# Mutations at the interface of a nanobody and a NUDIX hydrolase

The target is a NUDIX hydrolase from the Terrabacteria group: MTVRCIMVFLYKWQNGEPRYLLLKRNPKLGGYWQPVTGFIDEPETNRHAALRELTEETGIEEYERVTDPNHYFFFDMNGTSCSVSVLAVEVTDPPEIEISFEHTECKWLSYEEARQTLYWENNVETLDKLHQQLLAQGKH

The starting nanobody, numbered sequentially along its chain, is: QVQLQESGGGLVQAGGSLRLSCAVSGIELILFKMYWYRQAPGKQRELVAIITTKGNTRYADSAKGRFTISRDNTKNTVYLQMDNLKPEDTAVYYCNARNGYIQYWGQGTQVTVSS

The two are predicted to dock like this:
């Protein structure tokens, strides 16, 4: 059985380069750093799920744009096969991040810092693709 | 080990009410979004209600105005209050816990609404 999931990179531009928000999972949930993640609650779209999860996990309600890195992967966890759609959300001058109980910390990190901080290899691969796309596009 | 145990199902006349409970062990409920699903004979399992870790709720159209999901993190229990029940609400009701990409299912409890 495959369930639909999302991964959302929240980013902002600082000094001409993107900075990424990472969240540290509660120690009881593994304590590792990740972007926003969650399930798609049918019948919502990938975009609606991404924005809903972003608000639920960070309190962010306003954004500049959604960027689609055209990246998609599968993984299996606890007997559940997950298909993960990836989206990125750009913000300008975001308010203080309001993390949920499932996380204990958040940080705005440069690409290099985020790359070193992410725990899962598929997250690093996704960040690499998104970063290259954002640099090619430039700040709008 | 993680266990989700539904209870409170049974036979009820149309227009009546039931309160379902989902007792959770092996995980801390506060860290999980909680869901109620149902499956009627010959139909696909369908979403009924969602409650987030912060307590925000969402409902399927069929449940709006009649069903209320709630959680008690101190008792590690989720509830579904079902009012003004209809024969089409007859189904096995399941609770589901999700966090990140992890999920757990309960075994289900039967609700039967007689006309």
């Amino acid at each position: 059985m495959t369930v639909r999931c999302i991964m959302v990179f929240l980013y902002k531009w600082q000094n001409g380069e993107p900075r990424y928000l990472l969240l540290k999972r509660n120690p009881k949930l593994g304590g590792y750093w990740q972007p926003v993640t969650g399930f798609i609650d049918e019948p919502e779209t990938n975009r609606h799920a991404a924005l809903r999860e972003l608000t639920e996990e960070t309190g962010i309600e306003e954004y500049e744009r959604v960027t689609d890195p055209n990246h998609y992967f599968f993984f299996d966890m606890n007997g559940t096969s997950c298909s993960v759609s990836v989206l990125a959300v750009e913000v300008t001058d975001p308010p203080e991040i309001e993390i949920s109980f499932e996380h204990t910390e958040c940080k705005w990190l440069s690409y290099e810092e985020a790359r070193q901080t992410l725990y899962w290899e598929n997250n690093v691969e996704t960040l690499d693709k998104l970063h290259q796309q954002l640099l090619a596009q430039g700040k709008h | 080990q993680v266990q989700l145990q539904e209870s409170g199902g049974g036979l009820v006349q149309a227009g009546g009410s039931l309160r379902l409970s989902c007792a959770v062990s092996g995980i801390e409920l506060i860290l999980f979004k909680m869901y109620w699903y149902r499956q009627a004979p010959g139909k696909q399992r369908e979403l009924v209600a969602i409650i987030t870790t912060k307590g925000n709720t969402r409902y399927a159209d069929s449940a709006k105005g009649r069903f209320t999901i709630s959680r008690d993190n101190t008792k590690n229990t989720v509830y579904l209050q079902m009012d003004n029940l209809k024969p089409e609400d007859t189904a096995v009701y399941y609770c589901n816990a999700r966090n990140g990409y992890i999920q757990y299912w309960g075994q289900g409890t039967q609700v039967t609404v007689s006309s």

All structures and binding outcomes are computed predictions, and none has been measured experimentally.

## CDR3 and its supporting contacts

The first candidate carries the binder mutations Y35->E, N99->T and Y101->R. In the parent, Y35 hydrogen-bonds to target D41 and N99 to target R25, while Y101 lies among target C5, T37, F75, C82 and V84. By the model, the candidate is far less likely to bind, and no reliable pose emerges. Burying arginine in a largely nonpolar pocket is a plausible cause, though no mutation is isolated.

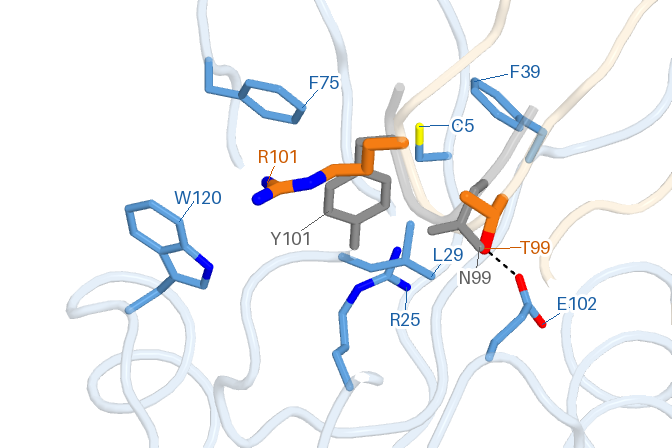
Binder Y101->R and N99->T near target C5, R25, L29 and F75, with old side chains gray, new ones orange and target residues blue. Here and below, any dashes link polar atoms that lie close in one sampled model; the text goes by what most predictions agree on, which may be fewer bonds.

The next candidate combines R58->E, R98->P and I102->V. Binder R58 forms salt bridges with target D41 and E56, R98 meets target F39 and D41, and I102 rests against target M77. Predicted binding becomes much less likely, and the complex cannot be placed with confidence. Glutamate may be repelled by the acidic partners, and proline may distort the base of CDR3.

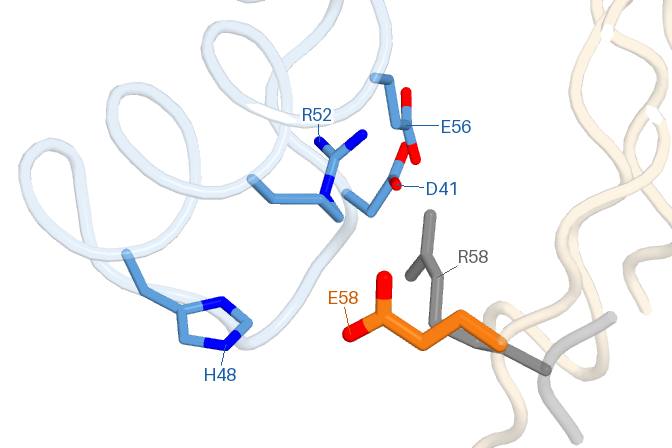
Binder R58->E near target D41, R52 and E56.

Mutations I30->F, G100->S and Y101->I alter the binder's contact with target F101, a glycine skirting target R25 and T37, and the pocket tyrosine, respectively. The model finds this candidate less likely to bind. F30 keeps its partner and S100 gains hydrogen bonds to target R25, T37 and E102, but I101 reaches only target C5 and F75. An underfilled pocket probably outweighs the added bonds.

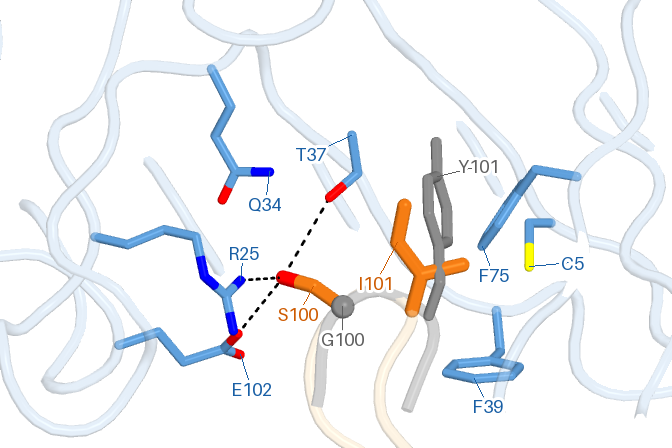
Binder Y101->I and G100->S near target C5, R25, T37, F75 and E102.

The single mutation Y101->F removes the hydroxyl from the pocket tyrosine, which hydrogen-bonds to the backbone of target I6. This candidate is more likely to bind, by the model, and becomes the parent. The ring now sits against target C5, I6, M7, T37, F75 and V84. A fully nonpolar ring apparently suits this pocket well enough to offset losing the hydrogen bond and contacts elsewhere, including the salt bridge from binder R98 to target D41.

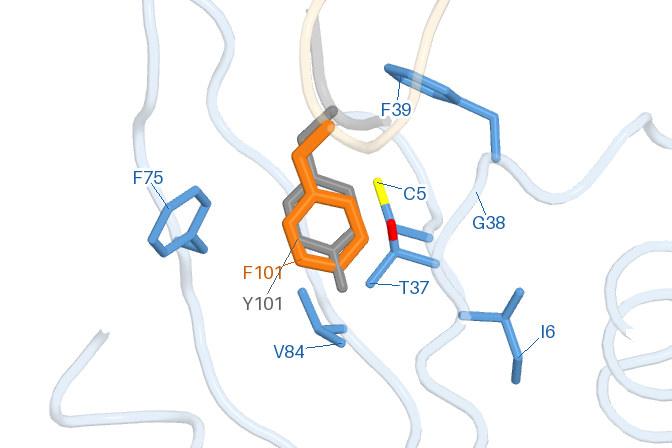
Binder Y101->F among target C5, I6, T37, F75 and V84.

## The acidic patch and the flanks of CDR3

K33->P and R98->K replace a binder lysine paired with target D41, E53 and E56 and an arginine resting on target F39. Binding is far less likely in the prediction. K98 retains its partner, but P33 only grazes target E102, the pose shifts, and binder Y35 loses target D41. Removing the positive charge from this acidic patch is the likelier cause.

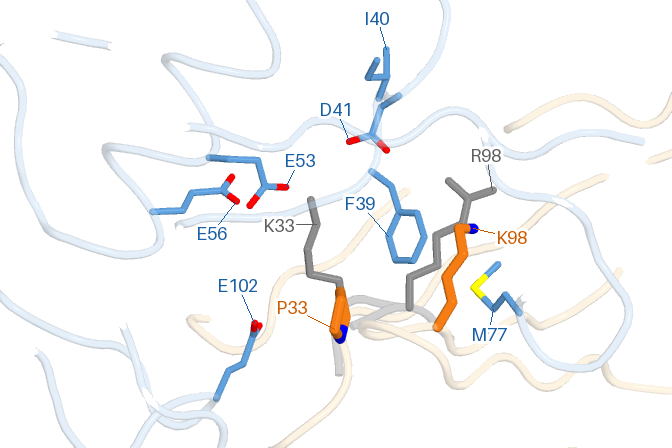
Binder K33->P and R98->K near target F39, D41, E53 and E56.

Another candidate pairs T53->N, at a binder residue just within reach of target E102, with Q103->W, at one touching target F39. The model rates it less likely to bind. N53 stays marginal, whereas W103 spreads over target V3, F39, M77, T80 and C82. The wider contact does not explain the decline, although binder K33 losing its salt bridge to target D41 may contribute.

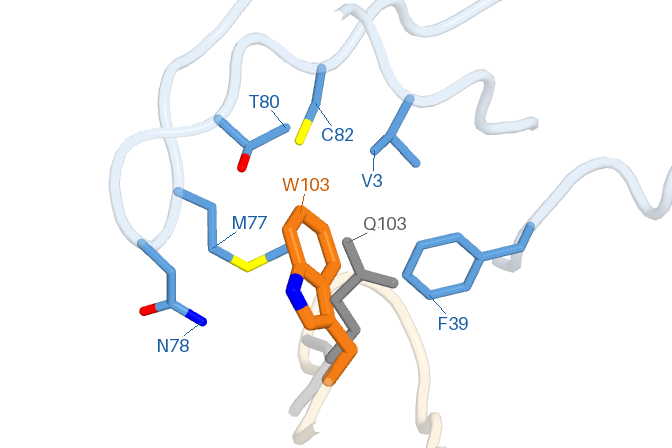
Binder Q103->W near target V3, F39, M77, T80 and C82.

I50->L, R98->Y and G100->L change binder residues that respectively touch target D41, rest on target F39 and skim target R25, T37, G38 and F39. The result is much less likely to bind, by the model, and has no dependable pose. The space around the glycine may be too narrow for leucine, but the other mutations could also be responsible.

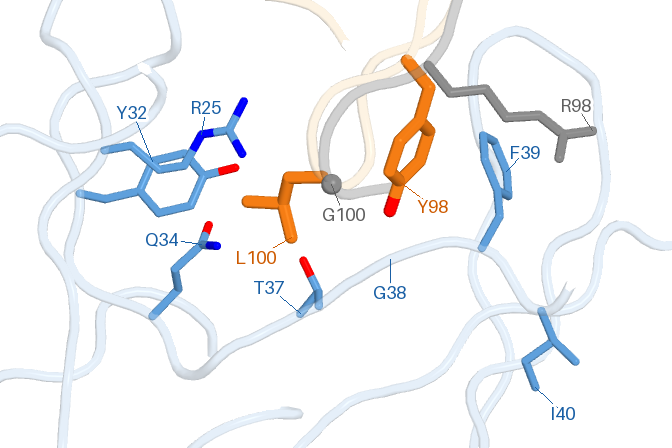
Binder G100->L and R98->Y near target R25, T37, G38 and F39.

Y104->G removes a binder side chain that has no consistent contact with the target. The prediction makes binding less likely. Glycine also finds no partner, while peripheral contacts rearrange and binder F32 loses target L29. Direct contacts offer no explanation, so the tyrosine may instead support the shape of CDR3, which glycine would loosen.

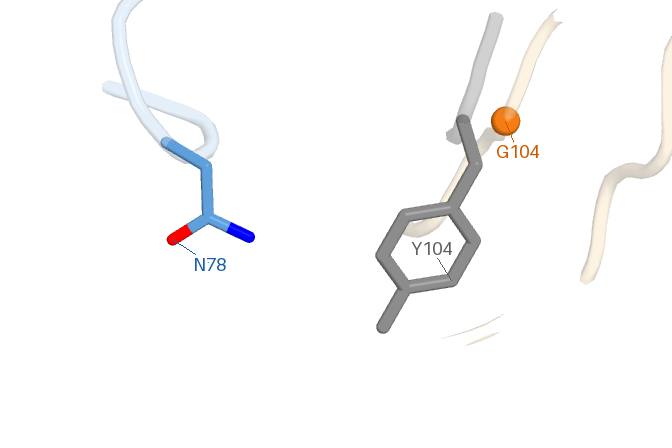
Binder Y104->G with target N78.

## The nonpolar pocket and the surrounding loops

I30->P and F101->Y change the binder isoleucine touching target F101 and the binder's own phenylalanine in the pocket. By the model, this candidate is less likely to bind. P30 retains only a glancing contact, and Y101 recovers its backbone hydrogen bond to target I6 but loses target M7. The outcome agrees with the earlier preference for phenylalanine, though proline may share the cost.

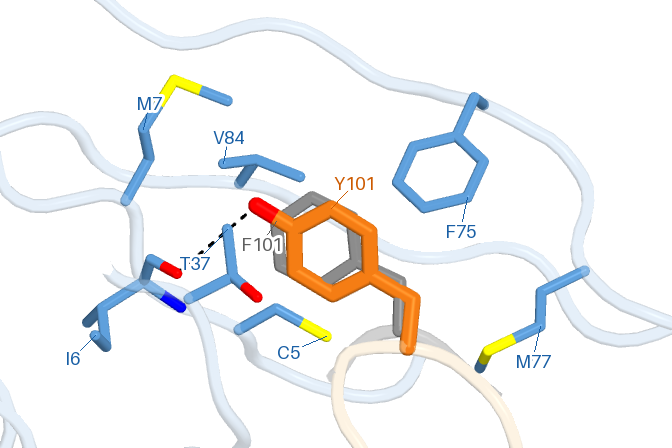
Binder F101->Y among target C5, I6, M7, F75 and V84.

The next mutations are F32->E, N99->G and Y104->R. In the parent, F32 covers target L29, N99 hydrogen-bonds to target R25 and E102, and Y104 lacks a stable partner. Modelled binding is far less likely, with no trustworthy pose to inspect. A charge beside leucine, lost hydrogen bonds and a looser CDR3 could each contribute.

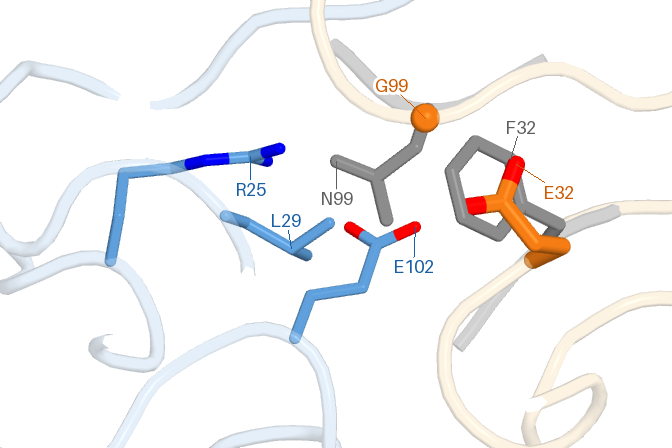
Binder N99->G and F32->E near target R25, L29 and E102.

Y35->H, F101->M and I102->T alter the binder's hydrogen bond to target D41, its pocket ring and its contact with target M77. The model judges this combination much less likely to bind. M101 still occupies the pocket but misses target I6, while H35 and T102 scarcely reach their former partners. Several weakened contacts probably add up.

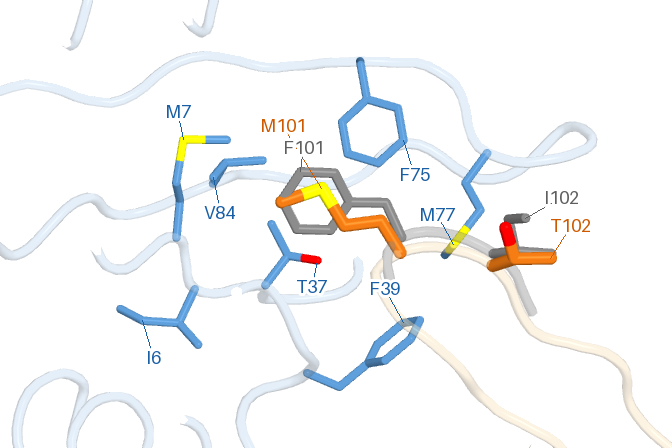
Binder F101->M and I102->T near target I6, M7, F75 and M77.

F32->R, F101->W and I102->F replace the binder residues at target L29, in the pocket and at target M77. This candidate is far less likely to bind, by the model, and its placement is uncertain. Adjacent enlarged side chains may crowd the pocket and its rim, and arginine may be a poor partner for leucine.

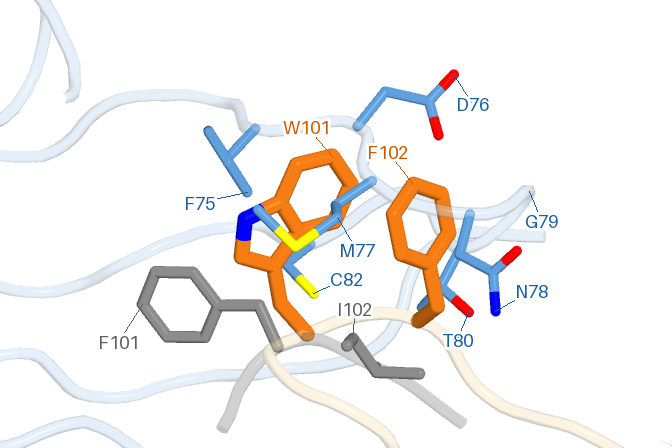
Binder F101->W and I102->F, laid onto the parent's pose, near target F75, M77, N78 and C82.

Q103->T and Y104->N shorten the binder glutamine at target F39 and the unpartnered tyrosine beside it. Binding is predicted to be less likely. T103 keeps its contact and N104 makes no lasting one, while binder N99 loses its hydrogen bond to target E102. As with glycine at 104, an indirect effect on loop shape is plausible.

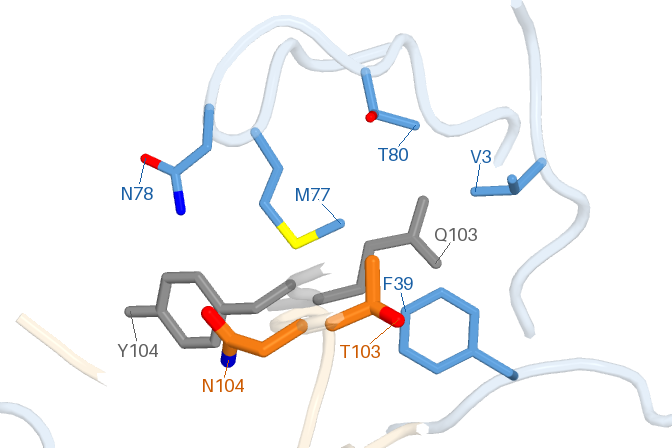
Binder Q103->T and Y104->N near target F39, M77 and N78.

N99->T and I102->V flank the pocket ring, where binder N99 bonds to target R25 and E102 and binder I102 touches target M77. The model finds this candidate far more likely to bind, and it becomes the parent. T99 preserves the hydrogen bonds and also fits against target L29 and E102, while V102 meets target M77 and N78. These compact, branched residues may seat the loop better. Each appeared earlier in a much poorer candidate, suggesting that the accompanying mutations drove those losses, but their separate shares in this gain are unknown.

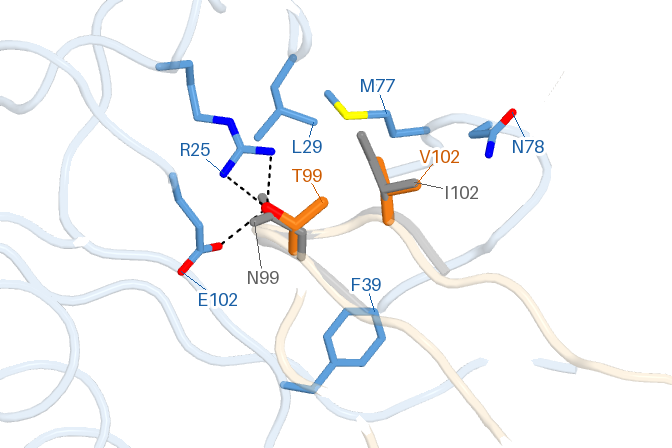
Binder N99->T and I102->V near target R25, L29, M77, N78 and E102.

## Contacts around target L29, D41 and E56

F32->Y, I50->K and R98->K are applied to the new parent, in which F32 has no persistent contact, I50 touches target D41, and R98 meets target F39 and again pairs with target D41. The candidate is more likely to bind, by the model, so all three mutations are carried forward. Y32 reaches target L29, K50 forms salt bridges with target D41 and E56 despite the nearby target R52, and K98 keeps only target F39. Binder K33 also exchanges target D41 for E57. Restored packing or redistributed charge could explain the gain.

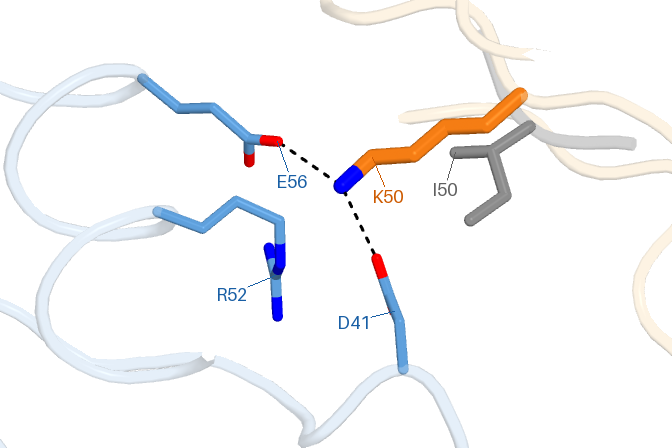
Binder I50->K near target D41, R52 and E56.

K50->I and T99->D replace the binder lysine bridging target D41 and E56 and the threonine bonded to target R25 and E102. Predicted binding becomes far less likely. I50 returns to resting against target D41. D99 forms a salt bridge with target R25, but both it and the backbone of binder G100 lose their hydrogen bonds to target E102. Repulsion from that glutamate may outweigh attraction to the arginine.

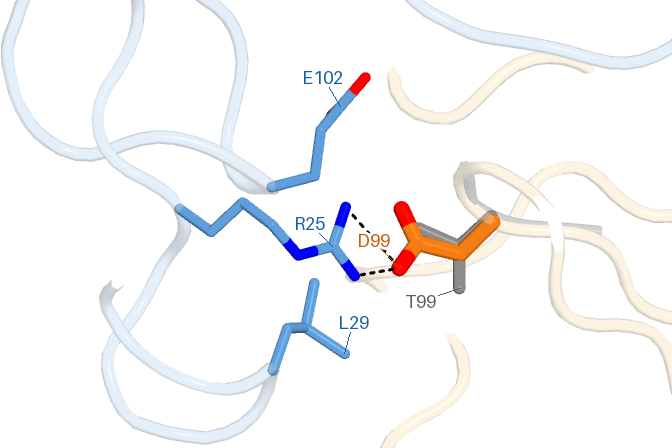
Binder T99->D near target R25, L29 and E102.

K50->N alone neutralizes the same binder lysine at target D41 and E56. By the model, the candidate is about as likely to bind as the parent, which is retained. N50 has no regular partner, while binder L47 now touches target D41. The lysine's salt bridges therefore seem dispensable, perhaps because repulsion from target R52 offsets them. This also points toward aspartate as the main cause of the preceding loss.

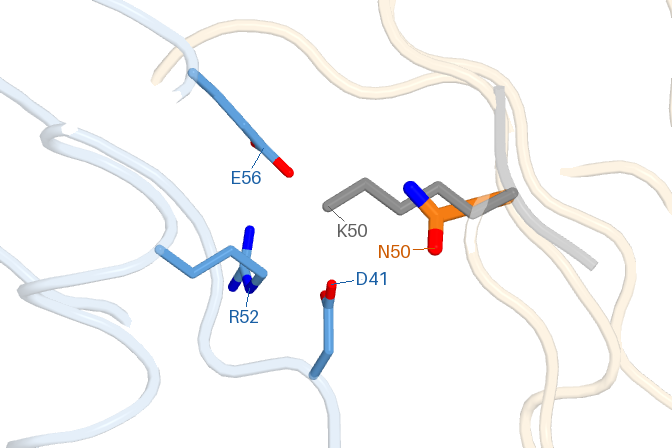
Binder K50->N near target D41, R52 and E56.

Y32->R, Y35->I and R58->I replace the binder tyrosines at target L29 and D41 and an arginine now only brushing target R52. The model makes this candidate much less likely to bind. R32 hardly reaches target L29, I35 loses target D41, and I58 merely skims target E56. Losing the tyrosine contacts is the most plausible cause.

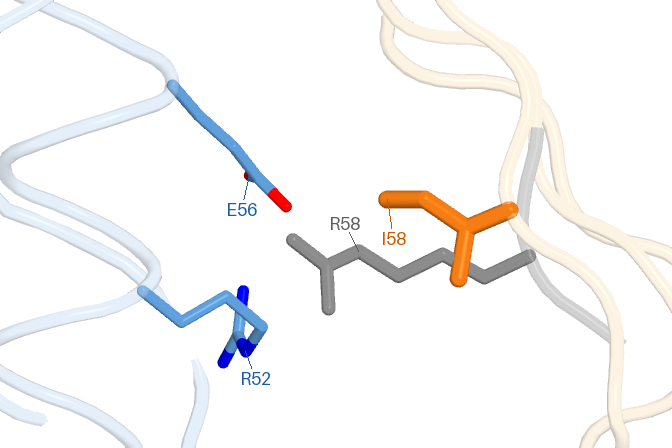
Binder R58->I near target R52 and E56.

## The interface as a whole

The best design carries F32->Y, I50->K, R98->K, N99->T, Y101->F and I102->V and, by the model, is far more likely to bind than the starting nanobody.

Its sequence is: QVQLQESGGGLVQAGGSLRLSCAVSGIELILYKMYWYRQAPGKQRELVAKITTKGNTRYADSAKGRFTISRDNTKNTVYLQMDNLKPEDTAVYYCNAKTGFVQYWGQGTQVTVSS

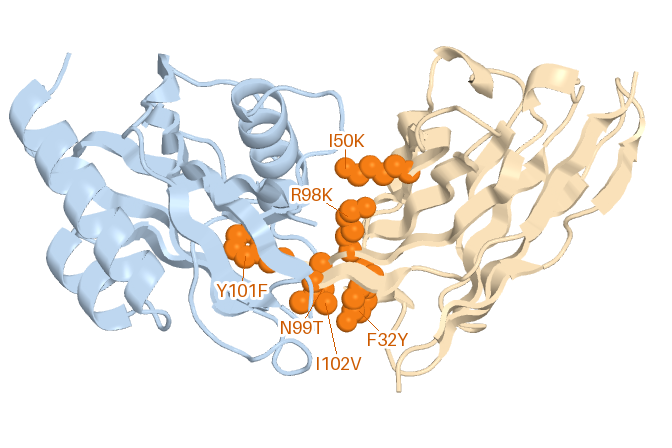
The whole final complex, with the target pale blue, the binder pale orange and side chains that differ from the start as orange spheres.

The predictions favor phenylalanine at binder position 101, filling the pocket lined by target C5, I6, M7, T37, F75 and V84. This is the only gain traced to a single mutation. Around it they favor a compact CDR3, with threonine at 99 bonding to target R25 and E102, glycine at 100 and valine at 102. Tyrosine at 104 is preferred to glycine despite making no lasting contact.

Outside CDR3, the favored binder presents K33 to the acidic helix bearing target E53, E56 and E57, Y35 to target D41, and an aromatic ring at 32 to target L29. Binder position 50 appears more tolerant, accepting asparagine in place of lysine.

Although the evidence comes mostly from combined mutations, the predictions argue against charging or resizing the binder's pocket residue, placing an acid at 99 or a charge at 32, adding bulk at 100, replacing Y35, or introducing proline at 33 or 98. They favor keeping the pocket filled and its neighboring polar contacts intact over simply adding hydrogen bonds, salt bridges or surface.